Mutating a nanobody against a Mesorhizobium peptidoglycan binding-like domain

The target is a peptidoglycan binding-like domain-containing protein from an unclassified Mesorhizobium.

Target sequence: MSAPLTTLPGNANKFKEIVLQVQFAMLAYGYYTGELDGTMNPEMRTGLTKLQSDYNLKVTGTITPETLNALRVVAQ

Starting nanobody and initial reference, numbered sequentially: QVQLQESGGGSVQAGGSLRLSCVASGSISSFNAMDWYRQAPGKQRELVAGIVSNGRTIYGDFVKGRFTISRDNAKNTVYLQMDSLKPEDTAVYYCAAHRPGPPPSPEPYWGHGTQVTVSS

Co-folded model of the target and the binder:
Amino acid sequence: MSAPLTTLPGNANKFKEIVLQVQFAMLAYGYYTGELDGTMNPEMRTGLTKLQSDYNLKVTGTITPETLNALRVVAQ
Amino acid sequence: QVQLQESGGGSVQAGGSLRLSCVASGSISSFNAMDWYRQAPGKQRELVAGIVSNGRTIYGDFVKGRFTISRDNAKNTVYLQMDSLKPEDTAVYYCAAHRPGPPPSPEPYWGHGTQVTVSS
Repeated sequence: MSAPLTTLPGNANKFKEIVLQVQFAMLAYGYYTGELDGTMNPEMRTGLTKLQSDYNLKVTGTITPETLNALRVVAQ
Repeated sequence: QVQLQESGGGSVQAGGSLRLSCVASGSISSFNAMDWYRQAPGKQRELVAGIVSNGRTIYGDFVKGRFTISRDNAKNTVYLQMDSLKPEDTAVYYCAAHRPGPPPSPEPYWGHGTQVTVSS
């Protein structure tokens, strides 16, 4: 169904772009050194945990709205 | 204290080239990263390219090898070489610079944007 792509921000391309931007921001601030490929991986999850702890956020190891705001990622 | 100024925008025909520049003015020794974003009227802002201080780069999927980001750290300047331009590349292009600082990350500096218009 093509309609969900325009109304569902979580489609594969949009999620991949968000992950890529988070990886780039984490690399820029020293929380990630892995590939900038737009896929979640164990190093990224570990880096998110450390970042979330350092930023006094809820520690989830996942991308949350609070994490995006703290990294100043431009979300669509 | 720091301002970003984009330049190099303009109008070109499809297939043409433009080189955008973004100069940081003010007193700052370095940025963690510098990026280009673009936004067309009625569309969401999207990442075009980024470069971190160690030279690693990223590009939006739509770039497909047509654009190249580069950086002159001595001049606090980032460049975007745009080749094989298409009408779909028409947008305002914004520069952003990410500052060092303790968590939470400081708000990036943003430029005011430069218009790129690609005619068919």

Every structure and outcome here comes from computer prediction, with nothing measured in a laboratory.

Q: In the binder's CDR2, V52 rests against target F24, L27 and A28, and N54 grazes L27; in CDR3, P104 contacts target Y55. What does V52→L/N54→G/P104→G do?

A: The modelled interaction gets much weaker, with no reliable placement of the binder. Leucine may fit poorly, or the glycines may loosen the loops.

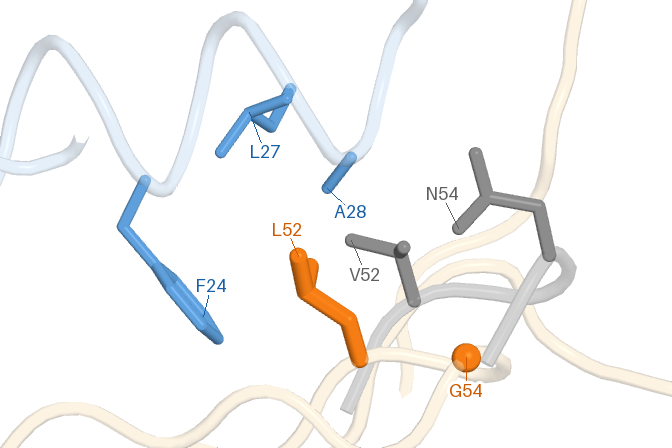
V52→L and N54→G by target F24, L27 and A28, with old side chains gray, new ones orange and target residues blue. These views use one predicted model apiece and draw its polar contacts as dashes; the text goes by what most predictions agree on, which may be fewer bonds.

Q: Binder G50 in CDR2 skims target F24, while in CDR3, P103 meets target D54 and Y55, and P108 meets R72. How does G50→D/P103→L/P108→R fare?

A: It is predicted to diminish binding sharply, and the pose is uncertain. An acid beside an aromatic ring, or an arginine facing another, could be unfavorable.

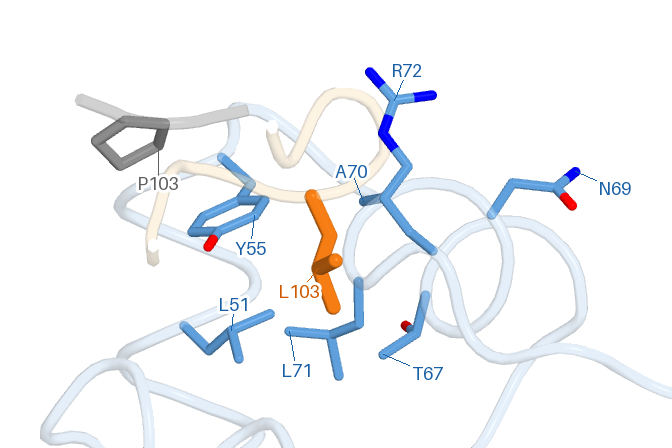
P103→L overlaid on the reference pose, near target Y55, A70 and R72.

Q: What follows from D35→K/T57→M/P106→Y? Binder D35 in CDR1 contacts target F24, T57 brushes target L36, and P106 brushes target Y29 and R72.

A: The modelled interaction weakens. K35 still meets F24 and Y106 gains a backbone hydrogen bond to R72, but binder R99 and S105 lose hydrogen bonds to target Y29 and Y55, respectively. CDR3 may be sitting less snugly.

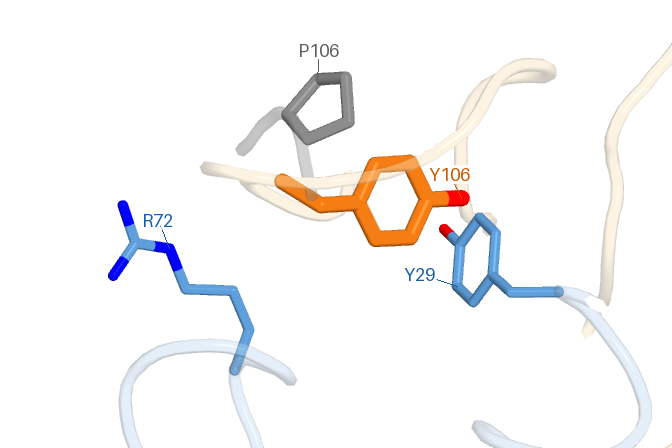
P106→Y beside target Y29 and R72.

Q: Binder D35 lies against target F24, and H98 in CDR3 only just reaches target Y29. What about D35→G/H98→D?

A: Predicted binding falls steeply. No dependable pose emerges, so contacts cannot explain the loss.

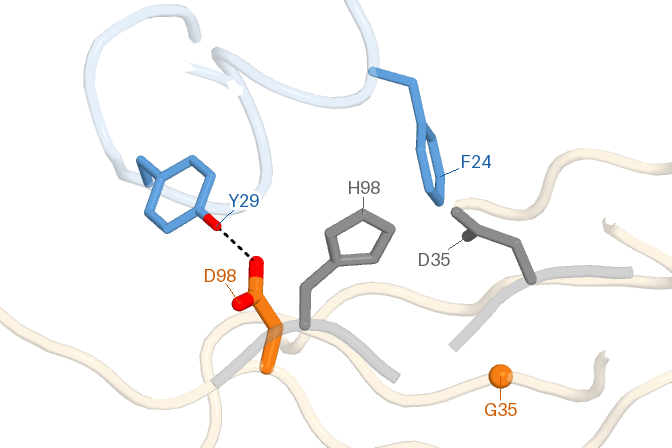
D35→G and H98→D with target F24 and Y29.

Q: Binder S105 lies against target Y29 and hydrogen-bonds to Y55, A70 and R72, while V52 covers target F24, L27 and A28. What happens with V52→R/S105→R?

A: The modelled interaction becomes far weaker, and the binder finds no convincing position. Both sites probably lack room for a long, charged side chain.

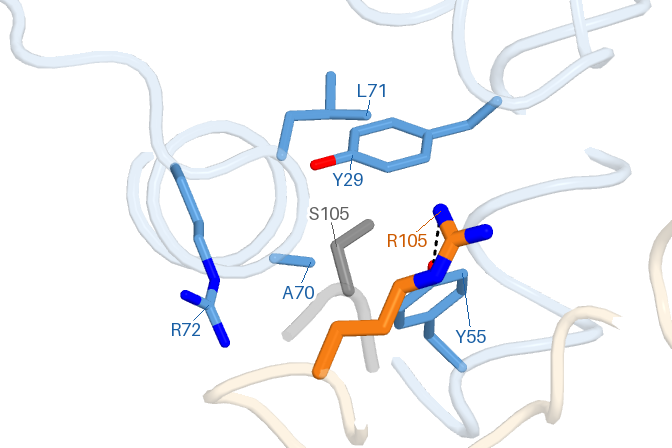
S105→R among target Y29, Y55, A70 and R72.

Q: Binder P103 touches target D54 and Y55, and S105 makes those hydrogen bonds beside target Y29. How does P103→R/S105→P compare?

A: This candidate is predicted to boost binding and becomes the reference. R103 keeps both contacts and adds a salt bridge to D54. P105 nestles against Y29 and Y55, retaining only the backbone hydrogen bond to R72, and binder D35 eases away from target F24. Charge pairing and a rigid ring against the tyrosines may both help.

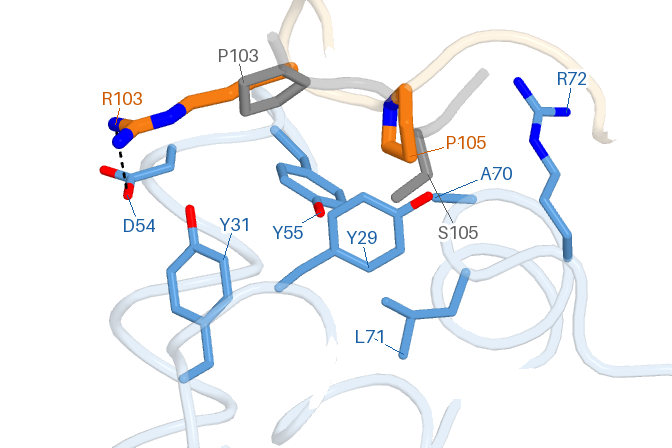
P103→R and S105→P with target Y29, D54, Y55 and R72.

Q: Binder A33 in CDR1 contacts target F24, and Y59 grazes target L20. What is the effect of A33→K/Y59→Q?

A: The modelled interaction gets stronger, so both mutations enter the reference. K33 stretches across target F24, A25 and A28, while Q59 makes no lasting contact. Binder D61 gains a backbone hydrogen bond to target E17, despite their like charges, and R56 loses its bonds to the target backbone. Lysine's long hydrocarbon stem plausibly helps by covering more of the helix.

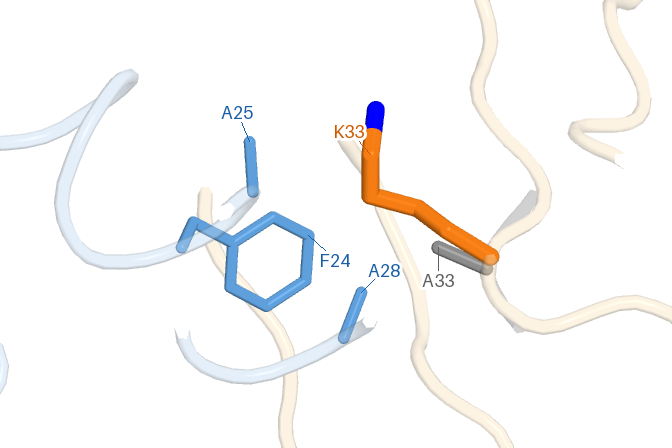
A33→K beside target F24, A25 and A28.

Q: Binder V52 now touches target F24 and A28, and P106 skims target R72. Where does V52→F/P106→Q lead?

A: It leads to far weaker predicted binding, without a trustworthy pose. Position 52 may be too cramped for an aromatic ring, though the second mutation could contribute.

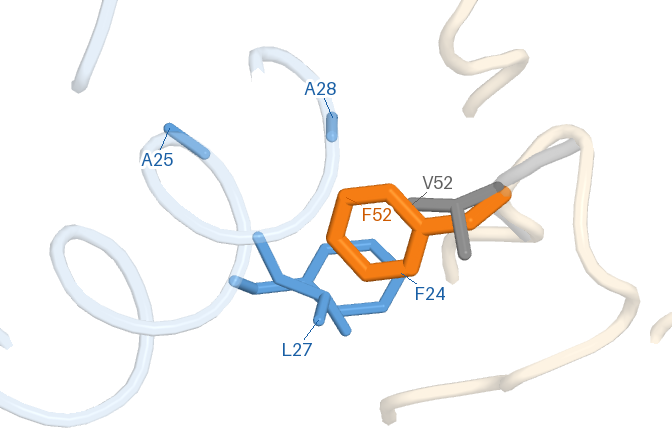
V52→F overlaid on the reference pose, by target F24, L27 and A28.

Q: The backbone of binder R99 hydrogen-bonds to target Y29, and P104 sits against target Y55 and A70. What does R99→I/P104→L bring?

A: The modelled interaction is much weaker. I99 loses its hold and L104 keeps only Y55. The binder shifts, bringing its R56 and T57 to target P4, which suggests that CDR3 helps set the orientation.

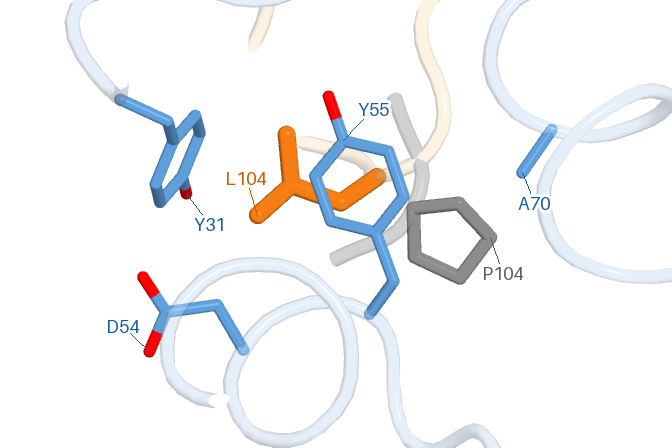
P104→L near target D54, Y55 and A70.

Q: Consider N32→Y/R103→S/P106→T. Binder N32 in CDR1 touches target A28 and Y29, hydrogen-bonding to the A28 backbone; R103 pairs with target D54, and P106 brushes R72. What results?

A: The candidate is predicted to diminish binding greatly. Y32 has no stable contact, S103 merely grazes target Y55, and T106 stays peripheral. Losing the salt bridge and the CDR1 contacts together is a likely cause.

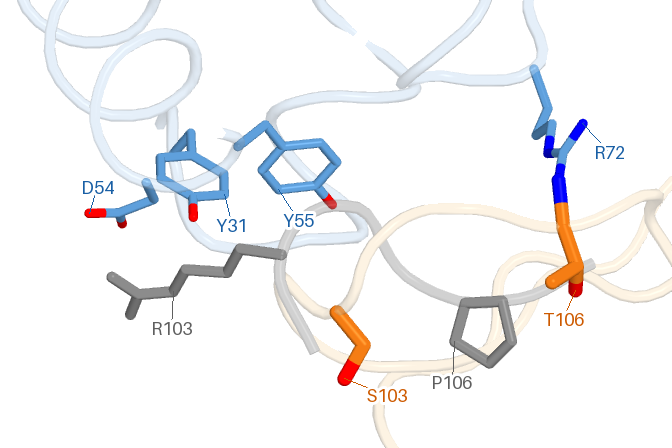
R103→S and P106→T near target D54, Y55 and R72.

Q: Binder K33 spans target F24, A25 and A28, while P105 meets target Y29, Y55 and R72. How does K33→R/P105→Y do?

A: Modelled binding drops substantially. R33 keeps F24 and A28, but Y105 makes no consistent contact, and binder R99 loses its bond to Y29. Position 105 seems to need a compact residue.

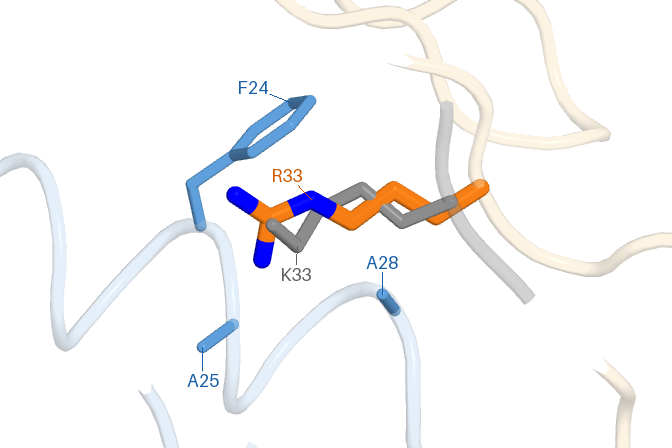
K33→R by target F24, A25 and A28.

Q: Binder R56 in CDR2 lies along target L27 and L36, and E107 in CDR3 along target R72. What comes of R56→K/E107→P?

A: Predicted binding is essentially unchanged, and the reference stays. K56 only brushes target F24 and L27, binder V52 regains L27, and P107 still contacts R72. Neither original side chain appears essential.

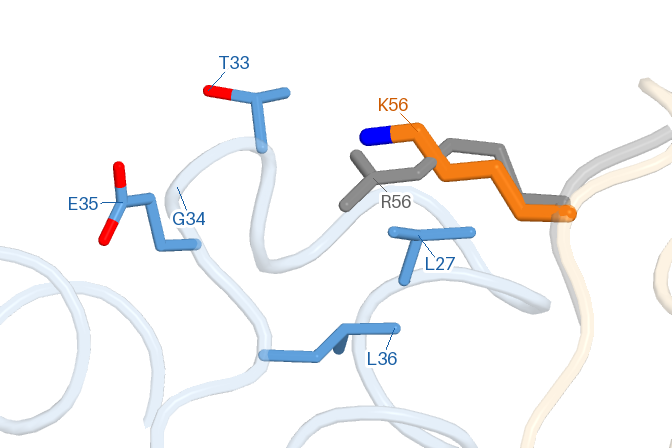
R56→K near target L27, G34 and L36.

Q: Binder I51, P100 and P106 lightly touch target F24, Y29 and R72, respectively. What does I51→V/P100→V/P106→K do?

A: The modelled interaction weakens greatly. V51 and K106 remain marginal, and V100 settles against Y29, but binder R99 loses its hydrogen bond there and D61 leaves target E17. Replacing two prolines may alter the shape of CDR3.

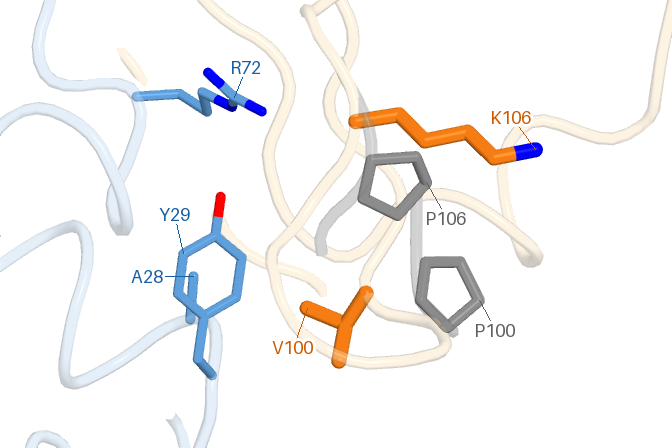
P100→V and P106→K with target A28, Y29 and R72.

Q: Binder N32 hydrogen-bonds to target A28 and touches Y29, while P104 contacts target Y55 and A70. How does N32→S/P104→K turn out?

A: A large loss of binding is predicted. S32 keeps both contacts without the hydrogen bond, and K104 keeps only A70. Binder R103 loses its salt bridge and R99 its bond to Y29, perhaps because P104 was bracing the loop.

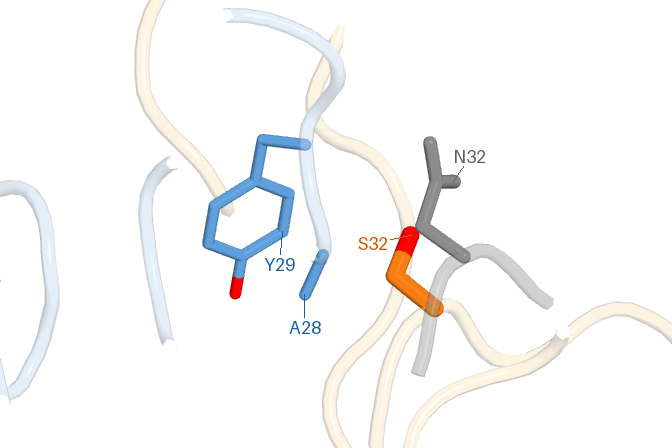
N32→S beside target A28 and Y29.

Q: Binder G50 skims target F24, I58 in CDR2 contacts target L20 and F24, and E107 meets R72. What about G50→Y/I58→L/E107→D?

A: The modelled interaction gets far weaker, and the pose cannot be trusted. The other two changes are conservative, so crowding by tyrosine near F24 is the leading suspect.

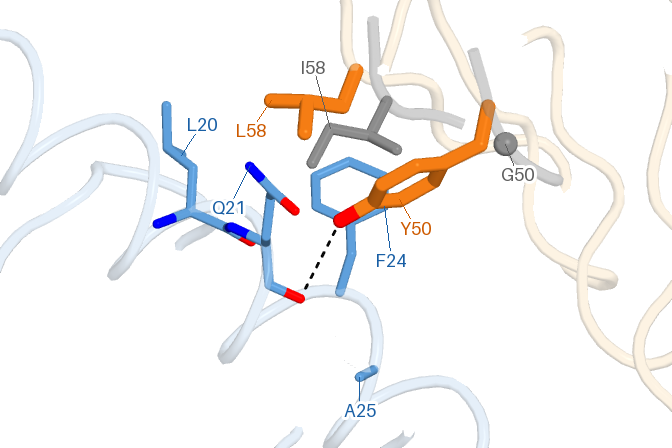
G50→Y and I58→L near target L20, Q21 and F24.

Q: Binder N32 holds target A28 and Y29, I58 meets target L20 and F24, and Q59 has no regular partner. What follows from N32→P/I58→L/Q59→Y?

A: These mutations are predicted to boost binding and form the new reference. P32 keeps both contacts without the hydrogen bond, L58 adds target Q21, and the restored Y59 stays clear of the target. Binder R56 and P104 lose target L36 and A70, respectively. Proline may steady CDR1 and leucine may fit the helix better, but their shares cannot be separated.

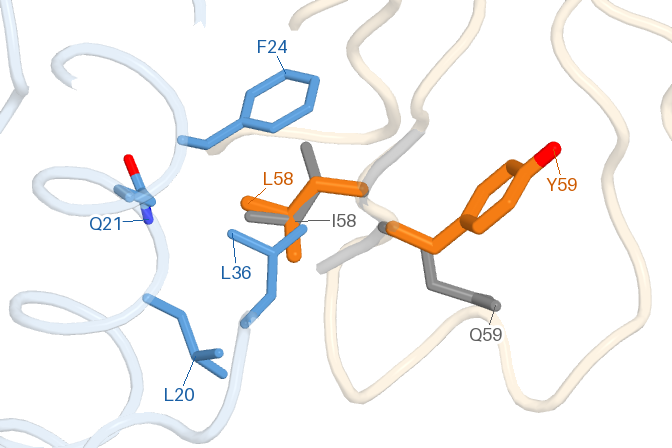
I58→L and Q59→Y near target L20, Q21 and F24.

Q: Binder V52 rests on target F24 and A28, and P106 grazes target R72. What happens with V52→I/P106→G?

A: The modelled interaction holds about level, so the reference is retained. I52 adds target L27, and G106 remains marginal. Isoleucine branches close to the backbone like valine, which may explain why it is tolerated here.

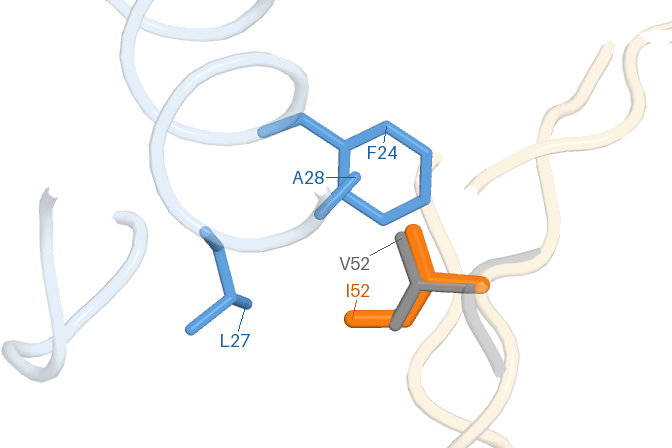
V52→I against target F24, L27 and A28.

Q: Binder D35 now only brushes target F24, and P104 leans on target Y55. How does D35→Q/P104→W compare?

A: It is predicted to diminish binding severely. Neither new residue keeps a stable contact, and binder R103 loses both Y55 and its salt bridge to target D54. This again suggests that proline at 104 positions its neighbor.

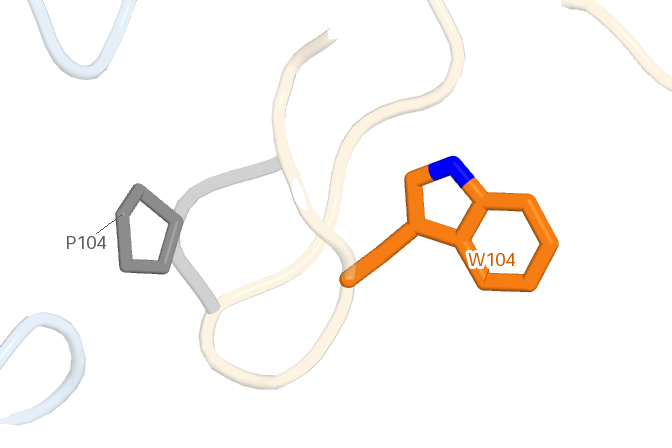
P104→W, with the reference binder overlaid on the candidate's pose and no target residue near enough to draw.

Q: Binder P32 contacts target A28 and Y29, G50 skims F24, and the R99 backbone bonds to Y29. What does P32→N/G50→P/R99→P do?

A: The modelled interaction gets much weaker. N32 keeps only Y29, P50 presses against F24, P99 disengages, and binder L58 loses target Q21. Proline cannot donate a backbone hydrogen bond and may distort either site.

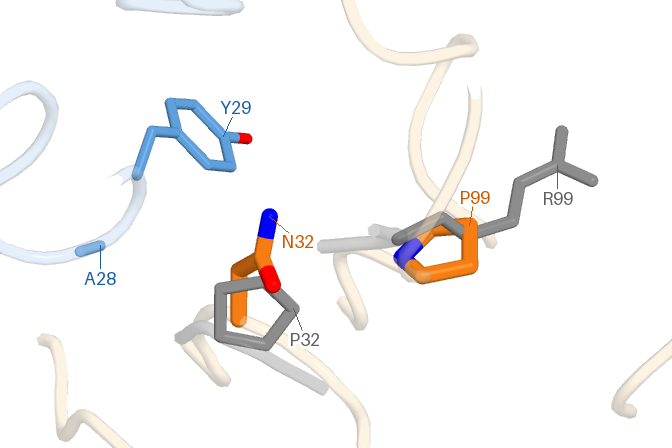
P32→N and R99→P near target A28 and Y29.

The best design overall is the reference formed by N32→P/I58→L/Q59→Y. It differs from the start by N32→P/A33→K/I58→L/P103→R/S105→P, and has a confidently modelled interface and much stronger predicted binding.

Final sequence: QVQLQESGGGSVQAGGSLRLSCVASGSISSFPKMDWYRQAPGKQRELVAGIVSNGRTLYGDFVKGRFTISRDNAKNTVYLQMDSLKPEDTAVYYCAAHRPGPRPPPEPYWGHGTQVTVSS

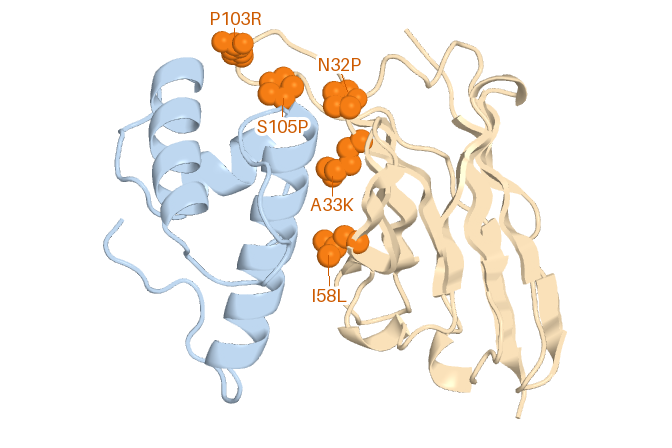
The final complex, with the target pale blue, the binder pale orange and side chains differing from the start as orange spheres.

The predictions favor covering the target helix from L20 to Y29, especially F24 and A28, with nonpolar surface: proline at binder 32, the stem of lysine at 33, valine or isoleucine at 52, and leucine at 58. In CDR3, they favor arginine at 103 opposite target D54, prolines at 104 and 105 against target Y55, and backbone hydrogen bonds from 99 to target Y29 and from 105 to target R72. Binder E107 also forms a salt bridge with R72, though proline is tolerated there, and framework Q44, R45 and L47 add contacts at target Q76 and Q21.

The predictions argue against leucine, phenylalanine or arginine at binder 52, bulky residues at 105, and replacing D35, G50, R99 or P104. Every candidate changes several positions at once, so these preferences remain inferences.